# Substitutions in an antibody Fv designed against a Rhodovulum HPt domain-containing protein

Target, an HPt domain-containing protein from Rhodovulum: MFVDLGEARAEGLIEMSVGRIEELLARLAIAAEDGRPETCAGLAREIRAVSDMIGLLSLSWAARGVERAALSRDPVALAATRDRLRRMALRSFRLTEELRHRSG

Starting Fv, with VH and VL each numbered sequentially: VH: QVQLVQSGAEVKKPGSSVKVSCKASGYMIEYLAISWVRQAPGQGLEYLGYIYIFIDKTNYNEKFKGRVTITADKSTSTAYMELSSLRSEDTAVYYCARIFYSSDGNPALDVWGQGTMVTVSS VL: DVVMTQSPLSLPVTLGQPASISCRSSQSNVLPDGNTGLNWFQQRPGQSPRRLIYKVSNRLSGVPDRFSGSGSGTDFTLKISRVEAEDVGVYYCMQMATTIPTFGQGTKLEIK

Structure prediction before any mutation:
């Protein structure tokens, strides 16, 4: 359950969540290179959970693709879905930055 | 395992600029968030700002806004902090540190560079 | 801005005796996920700071169990149950609940 949010705390949650997703993306890249599909699936689930929490639904959907590809143990599908996830993360994070700077 | 190695000590004159480098190894730098923190002789730690390298997003402590610029070069795995219009009170050890965001915890500065002494004197 | 206030600023301690460092925040450090963004750092003489404690009370791997953190709300404490010679240095609390983190002033621990 989230605690009460002020404007500065909402900004802090987004910042923390973006940083967390970046860390998970780095770990996912390493796990994929190391051929560890169960680890990839777990990391993708974490990315999905954080994305859902802050409303990044396209990123959440992309993370589900990575999870499914990892569990299927298809390295071509895993590479393709990881590429899509990376592109969606970049787009999503830039959008959240643009929205953060708007005045109310 | 992440390591951050900083450039060597510098002596600067007032009014000039300094650019300190922080080279990362053992990690894909594009996913790093790098903070810069300074410590004047005999004083405490003071946060300057940070960069999220993936989207090239920076945030600066308002105290230093307009004088500090934080950048990164993914091809050399190196982050930079540039401080302009130097004054004697900018004499300090400057550190880079990685921001870590854990699943069960808060962000924290978990890996630190060795520090770079910048001396501003006339 | 969140102001972090440490007490005492200087802490001479006899080897083998306990030490206690207080940190007070000007406002709550509770993050939206319910955790408290309160960290403790140690800086030994001539070294970079190193993190000891995160989330108020969680020790990092490799940190001796004589270090413990506690507190809630705006009041936090770092305790060392039995001070050893290697514990000499400056200890900082830090909040990371806001966009720009802030540190306490530091507490210099010395052996009497």
């Amino acid at each position: 359950m989230f605690v009460d949010l002020g404007e500065a705390r909402a900004e802090g949650l987004i910042e923390m969540s973006v940083g967390r997703i970046e860390e998970l993306l780095a770990r996912l890249a390493i796990a994929a290179e190391d051929g560890r599909p169960e680890t990839c699936a777990g990391l993708a689930r974490e990315i999905r959970a954080v994305s859902d929490m802050i409303g990044l639904l396209s990123l959440s959907w992309a993370a589900r693709g990575v999870e499914r590809a990892a569990l299927s143990r298809d390295p071509v599908a895993l590479a393709a879905t990881r590429d899509r996830l990376r592109r969606m993360a970049l787009r999503s994070f830039r959008l959240t930055e643009e929205l953060r700077h708007r005045s109310g | 395992q992440v390591q951050l190695v900083q450039s060597g000590a510098e002596v600067k004159k007032p009014g000039s600029s300094v650019k300190v480098s922080c080279k990362a190894s053992g990690y894909m730098i594009e996913y790093l968030a790098i903070s810069w923190v300074r410590q004047a002789p005999g004083q405490g730690l003071e946060y300057l700002g940070y960069i999220y390298i993936f989207i090239d997003k920076t945030n600066y402590n308002e105290k230093f806004k307009g004088r500090v610029t934080i950048t990164a070069d993914k091809s050399t795995s190196t982050a930079y902090m540039e401080l302009s219009s130097l004054r004697s009170e900018d004499t300090a050890v400057y550190y880079c540190a990685r921001i870590f965001y854990s699943s069960d915890g808060n962000p924290a500065l978990d890996v630190w560079g060795q520090g770079t002494m910048v001396t501003v004197s006339s | 801005d969140v102001v972090m206030t440490q007490s005492p600023l200087s802490l001479p301690v006899t080897l083998g005796q306990p030490a206690s460092i207080s940190c007070r925040s000007s406002q709550s450090n509770v993050l939206p996920d319910g955790n408290t963004g309160l960290n403790w750092f140690q800086q030994r003489p001539g070294q970079s700071p190193r993190r000891l404690i995160y989330k108020v009370s969680n020790r990092l791997s490799g940190v001796p169990d004589r270090f413990s953190g506690s507190g809630s709300g705006t009041d936090f404490t770092l305790k060392i149950s039995r001070v050893e010679a290697e514990d000499v240095g400056v200890y900082y609390c830090m909040q990371m609940a806001t966009t720009i983190p802030t540190f306490g002033q530091g507490t210099k621990l010395e052996i009497k």

All structures and effects on binding were computed, and none was tested by experiment.

## 1. VH Y27V + VH Y101A

VH Y27 in CDR-H1 hydrogen-bonded to target E23 and lay against A26. VH Y101 in CDR-H3 covered target M16, G19 and R20, with a backbone hydrogen bond to R20. The binder with Y27V + Y101A was predicted to underperform the starting design by a wide margin. It could not be placed reliably on the target. Removing both rings probably cost packing and hydrogen bonding, but their separate contributions were unresolved.

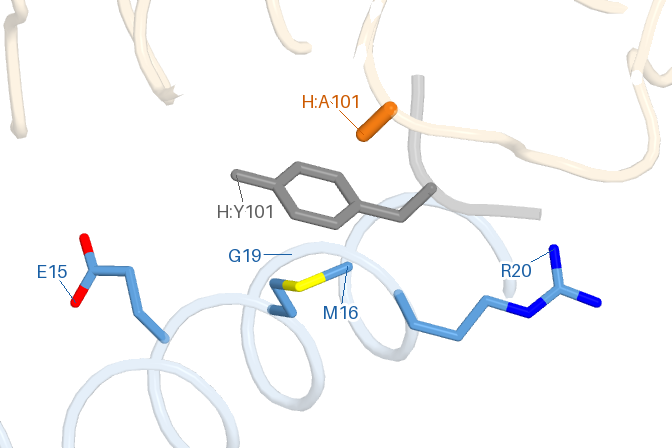
VH Y101A is shown with target M16, G19 and R20, with the old side chain in gray, the new one in orange and target residues in blue. Here and below, any dashes link polar atoms that lie close in one sampled model; only those that persist from model to model count as bonds in the text.

## 2. VL V30D

VL V30 in CDR-L1 only grazed target R9. The V30D variant showed poorer predicted binding than the starting design. Its modeled position was uncertain, so contacts could not explain why an acid near an arginine failed to help.

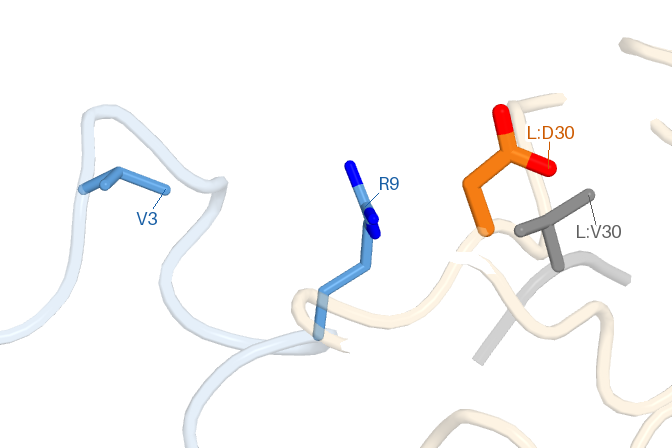
VL V30D is shown with target V3 and R9.

## 3. VH M28P + VL N29V

VH M28 in CDR-H1 made marginal contact with target A29, while VL N29 in CDR-L1 had no consistent partner on the target. In the M28P + N29V variant, the binder's predicted hold was much stronger, and both substitutions were carried forward. VH P28 rested against target A26 and I30, whereas VL V29 still made no steady contact. The compact, nonpolar proline ring plausibly suited this hydrophobic helix surface, although an indirect contribution from VL V29 could not be excluded.

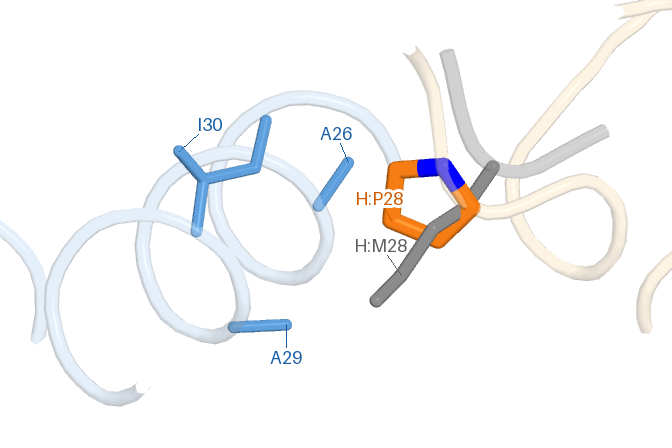
VH M28P is shown with target A26, A29 and I30.

## 4. VL P32L

VL P32 in CDR-L1 sat against target G12, L13 and M16. With P32L, computed binding came out weaker than for the best design so far. The leucine contacted target A8 and E11 instead. Elsewhere, VH I55 gained contact with target L90, but VH F54 lost its packing against target E22 and VH K57 its salt bridge to target E15. Proline may have fitted the shallow surface at the glycine more closely than the longer leucine.

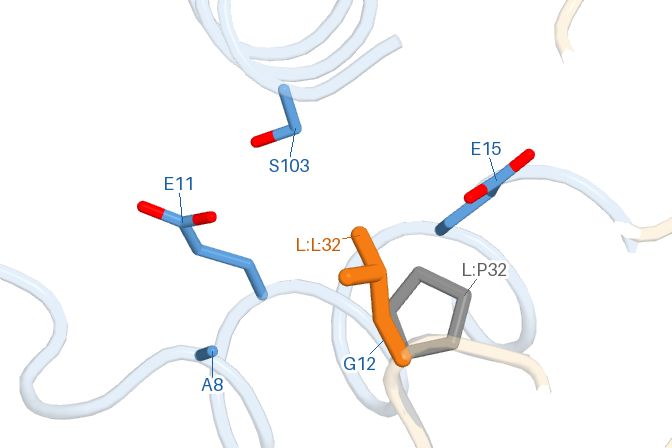
VL P32L is shown with target A8, E11 and G12, with the previous binder superimposed on the new pose.

## 5. VH K57Y

VH K57 in CDR-H2 formed salt bridges with target E15 and E97, although it also lay near the like-charged target R100. Taken on its own, K57Y appeared to strongly disfavor predicted binding. The tyrosine packed against target H101 and hydrogen-bonded to it, and VH I55 gained contact with target E97. These gains apparently did not compensate for losing a positive charge between the glutamates.

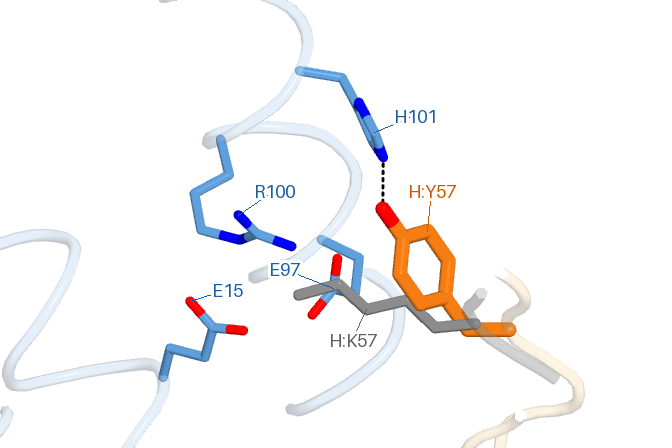
VH K57Y is shown with target E15, E97, R100 and H101.

## 6. VL D33N

VL D33 in CDR-L1 lightly brushed target L13 and M16. The binder with D33N was predicted to outbind the best design so far, and the substitution was retained. The asparagine packed against target M16, and VH I55 picked up contact with target E97. A neutral amide is less costly to shield from water than a carboxylate, which may explain its advantage beside this hydrophobic patch.

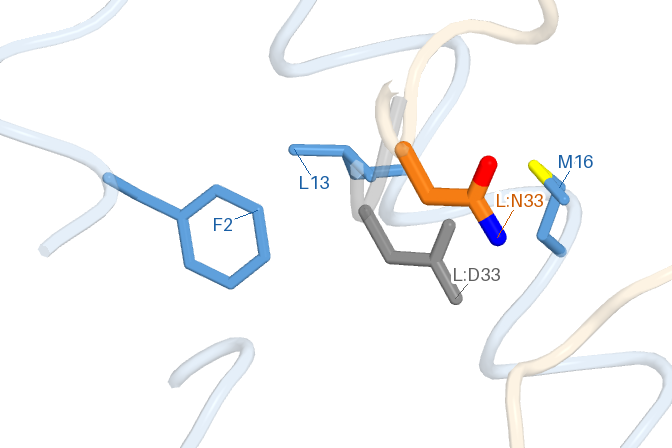
VL D33N is shown with target L13 and M16.

## 7. VH E30W + VH F54L

VH E30 in CDR-H1 formed a salt bridge with target R86, and VH F54 in CDR-H2 nestled among target E22, R86, A89, L90 and F93. The E30W + F54L variant showed far poorer predicted binding than the best design so far. The tryptophan scarcely reached target R86, and the leucine kept only target A89, L90 and F93. The lost charge pair, the reduced packing or both could have been responsible.

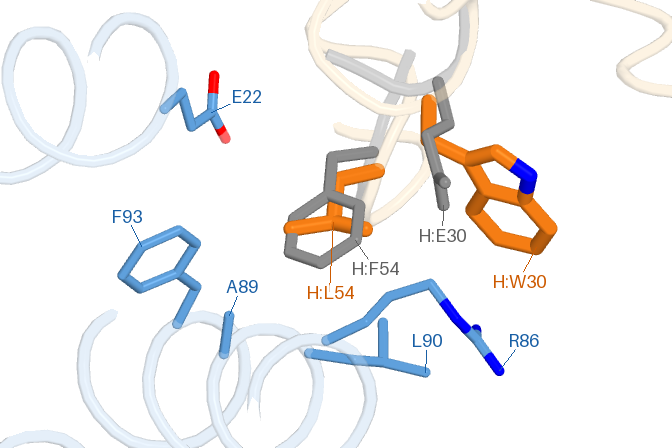
VH E30W + VH F54L is shown with target E22, R86, A89, L90 and F93.

## 8. VH R98F + VL P32A

VH R98 in CDR-H3 formed a salt bridge with target E23. VL P32 lay against target G12, L13 and M16 and made a backbone hydrogen bond to R9. In the R98F + P32A variant, the modeled hold on the target was much weaker. Neither new residue made steady contact, and the binder shifted. VH Y52 and VH S103 gained contacts, but the losses included the hydrogen bond from VH Y27 to target E23. Either original residue might have helped to seat the Fv.

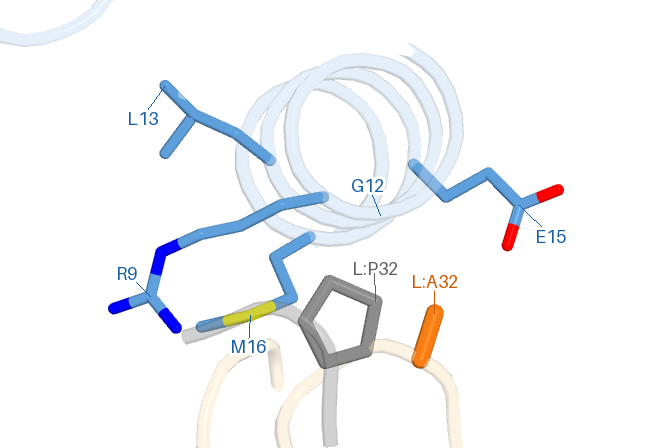
VL P32A is shown with target R9, G12, L13 and M16.

## 9. VH I55V + VH S102D

VH I55 in CDR-H2 leaned on target R94 and E97, and VH S102 in CDR-H3 grazed target R20. With I55V + S102D, predicted binding came out about equal to that of the best design so far, and the pair was not adopted. The valine contacted target F93, while the aspartate remained at the fringe of target R20 without forming a salt bridge. Both changes may have been tolerated, or their effects may have canceled.

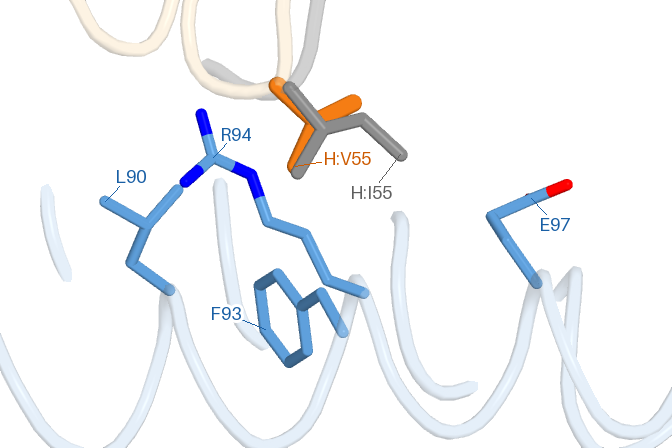
VH I55V is shown with target F93, R94 and E97.

## 10. VH I53T + VL P32A

VH I53 in CDR-H2 had no steady target contact, whereas VL P32 engaged target R9, G12, L13 and M16. Taken as a pair, I53T + P32A appeared to strongly disfavor predicted binding. The threonine likewise found no target partner. The alanine kept the backbone hydrogen bond and packed against target R9, G12 and L13, but lost M16. This modest change hardly explained so large a decline, and either substitution might have unsettled its own loop.

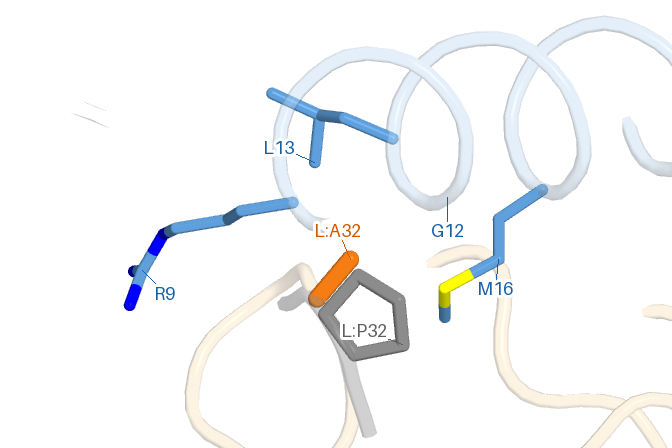
VL P32A is shown with target R9, G12, L13 and M16.

## 11. VL L31R

VL L31 in CDR-L1 made nonpolar contact with target M16. The binder with L31R was predicted to underperform the best design so far. The arginine formed a salt bridge with target E15, and the Fv moved. VH Y52 engaged target E22, but VH F54 lost that residue and VH Y27 lost its hydrogen bond to target E23. The new charge pair probably did not repay the loss of methionine packing and the rearrangement.

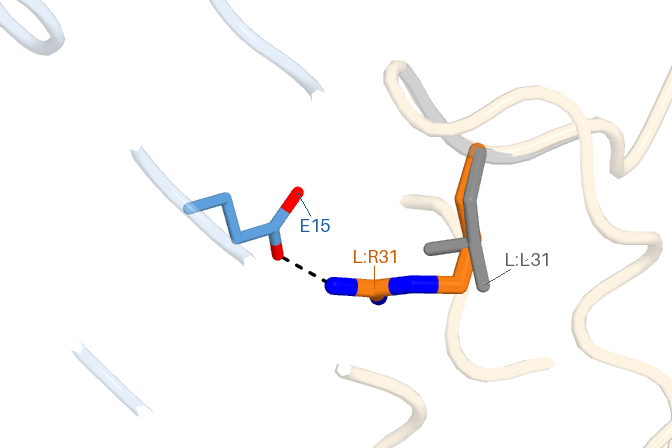
VL L31R is shown with target E15, with the previous binder superimposed on the new pose.

## 12. VH Y31I + VH F100L

VH Y31 in CDR-H1 covered target L25 and A26, and VH F100 in CDR-H3 lay against target E23. The Y31I + F100L variant showed much poorer computed binding than the best design so far. No dependable model of the complex emerged. The smaller aliphatic side chains may have covered the helix less well than the rings, but neither was tested alone.

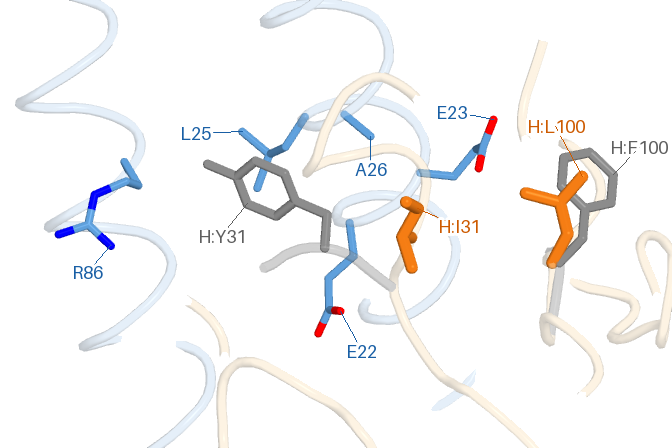
VH Y31I + VH F100L is shown with target E23, L25 and A26, with the variant superimposed on the earlier design's pose.

## 13. VH K57W

In the best design so far, VH K57 packed against target E97 and formed a salt bridge with it, close to target R100. In the K57W variant, the binder's predicted hold was weaker. The tryptophan contacted target E15 and E97 and hydrogen-bonded to the latter, while VH Y27 gained contact with target I30. As with tyrosine, a neutral aromatic residue seemed an inadequate replacement for the charge.

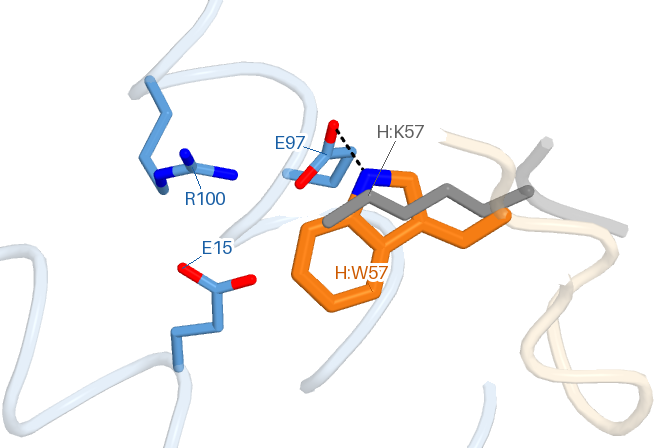
VH K57W is shown with target E15, E97 and R100.

## 14. VH P28S + VH F54L

VH P28 rested on target A26 and I30, and VH F54 contacted target E22, R86, A89, L90 and F93. With P28S + F54L, predicted binding came out far weaker than for the best design so far. The binder's placement was too uncertain to assign contacts. Reduced hydrophobic packing was a plausible cause, although F54L was again accompanied by another substitution and could not be singled out.

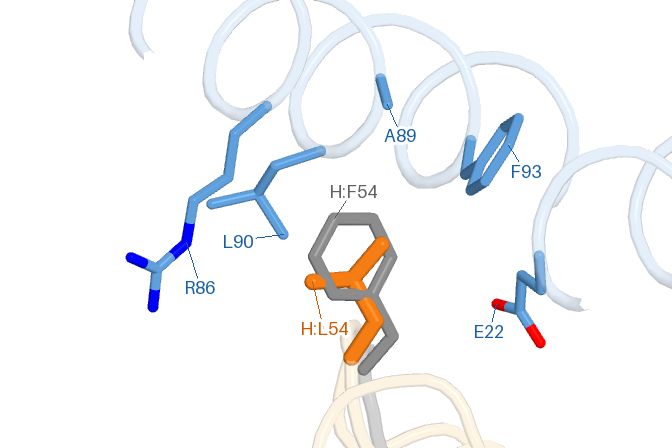
VH F54L is shown with target E22, R86, A89, L90 and F93.

## 15. VH Y52R

In the best design so far, VH Y52 in CDR-H2 made only glancing contact with target E22. Taken on its own, Y52R appeared to favor predicted binding, and it was retained. The arginine lay against target V18 and formed a salt bridge with E22. Its aliphatic stem and charged tip probably complemented these neighboring nonpolar and acidic residues.

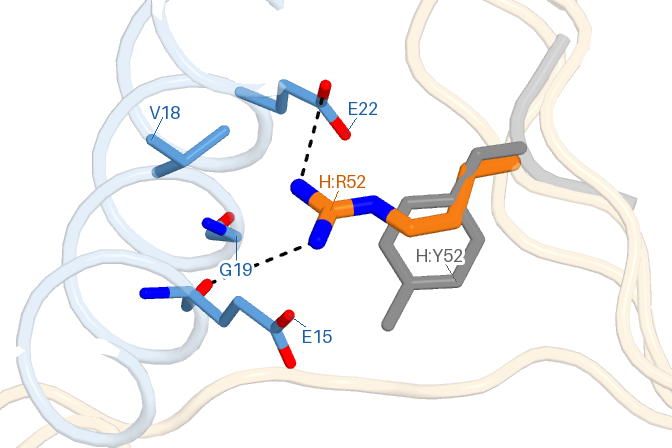
VH Y52R is shown with target V18 and E22.

## Overall best design and target preferences

The best design carried VH M28P + VH Y52R + VL N29V + VL D33N. It was predicted to bind far better than the starting Fv, and its interface was modeled with confidence.

Final sequence: VH: QVQLVQSGAEVKKPGSSVKVSCKASGYPIEYLAISWVRQAPGQGLEYLGYIRIFIDKTNYNEKFKGRVTITADKSTSTAYMELSSLRSEDTAVYYCARIFYSSDGNPALDVWGQGTMVTVSS VL: DVVMTQSPLSLPVTLGQPASISCRSSQSVVLPNGNTGLNWFQQRPGQSPRRLIYKVSNRLSGVPDRFSGSGSGTDFTLKISRVEAEDVGVYYCMQMATTIPTFGQGTKLEIK

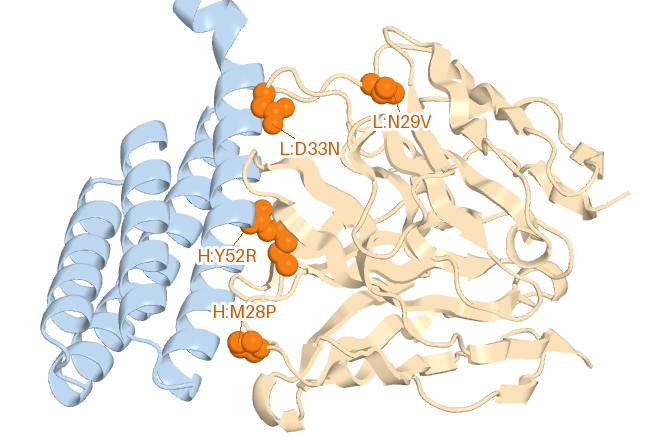
The final complex is shown with the target in pale blue, the binder in pale orange and the side chains that differ from the start as orange spheres.

The predictions favored positive side chains at VH 52, facing target E22, and at VH 57, facing target E15 and E97, with an acid retained at VH 30 opposite target R86. Around target G12, L13 and M16, they favored uncharged residues: leucine at VL 31, proline at VL 32 and asparagine at VL 33.

The favored designs also had a compact proline at VH 28 against target A26 and I30, and aromatic rings at VH 27, 31, 100 and 101 along the target helix from M16 to A26. Phenylalanine at VH 54 spanned target E22 and the helix bearing L90 and F93, beside a branched nonpolar residue at VH 55. Support for these positions, as for VH 30, came only from contacts and paired substitutions.

The predictions argued against aromatic replacements for VH K57, aspartate at VL 30 or 33, replacement of VL P32, and combinations that shrank these aromatic residues. A new salt bridge was favored where it came with added packing, as at VH 52, but not where it displaced a hydrophobic contact, as at VL 31.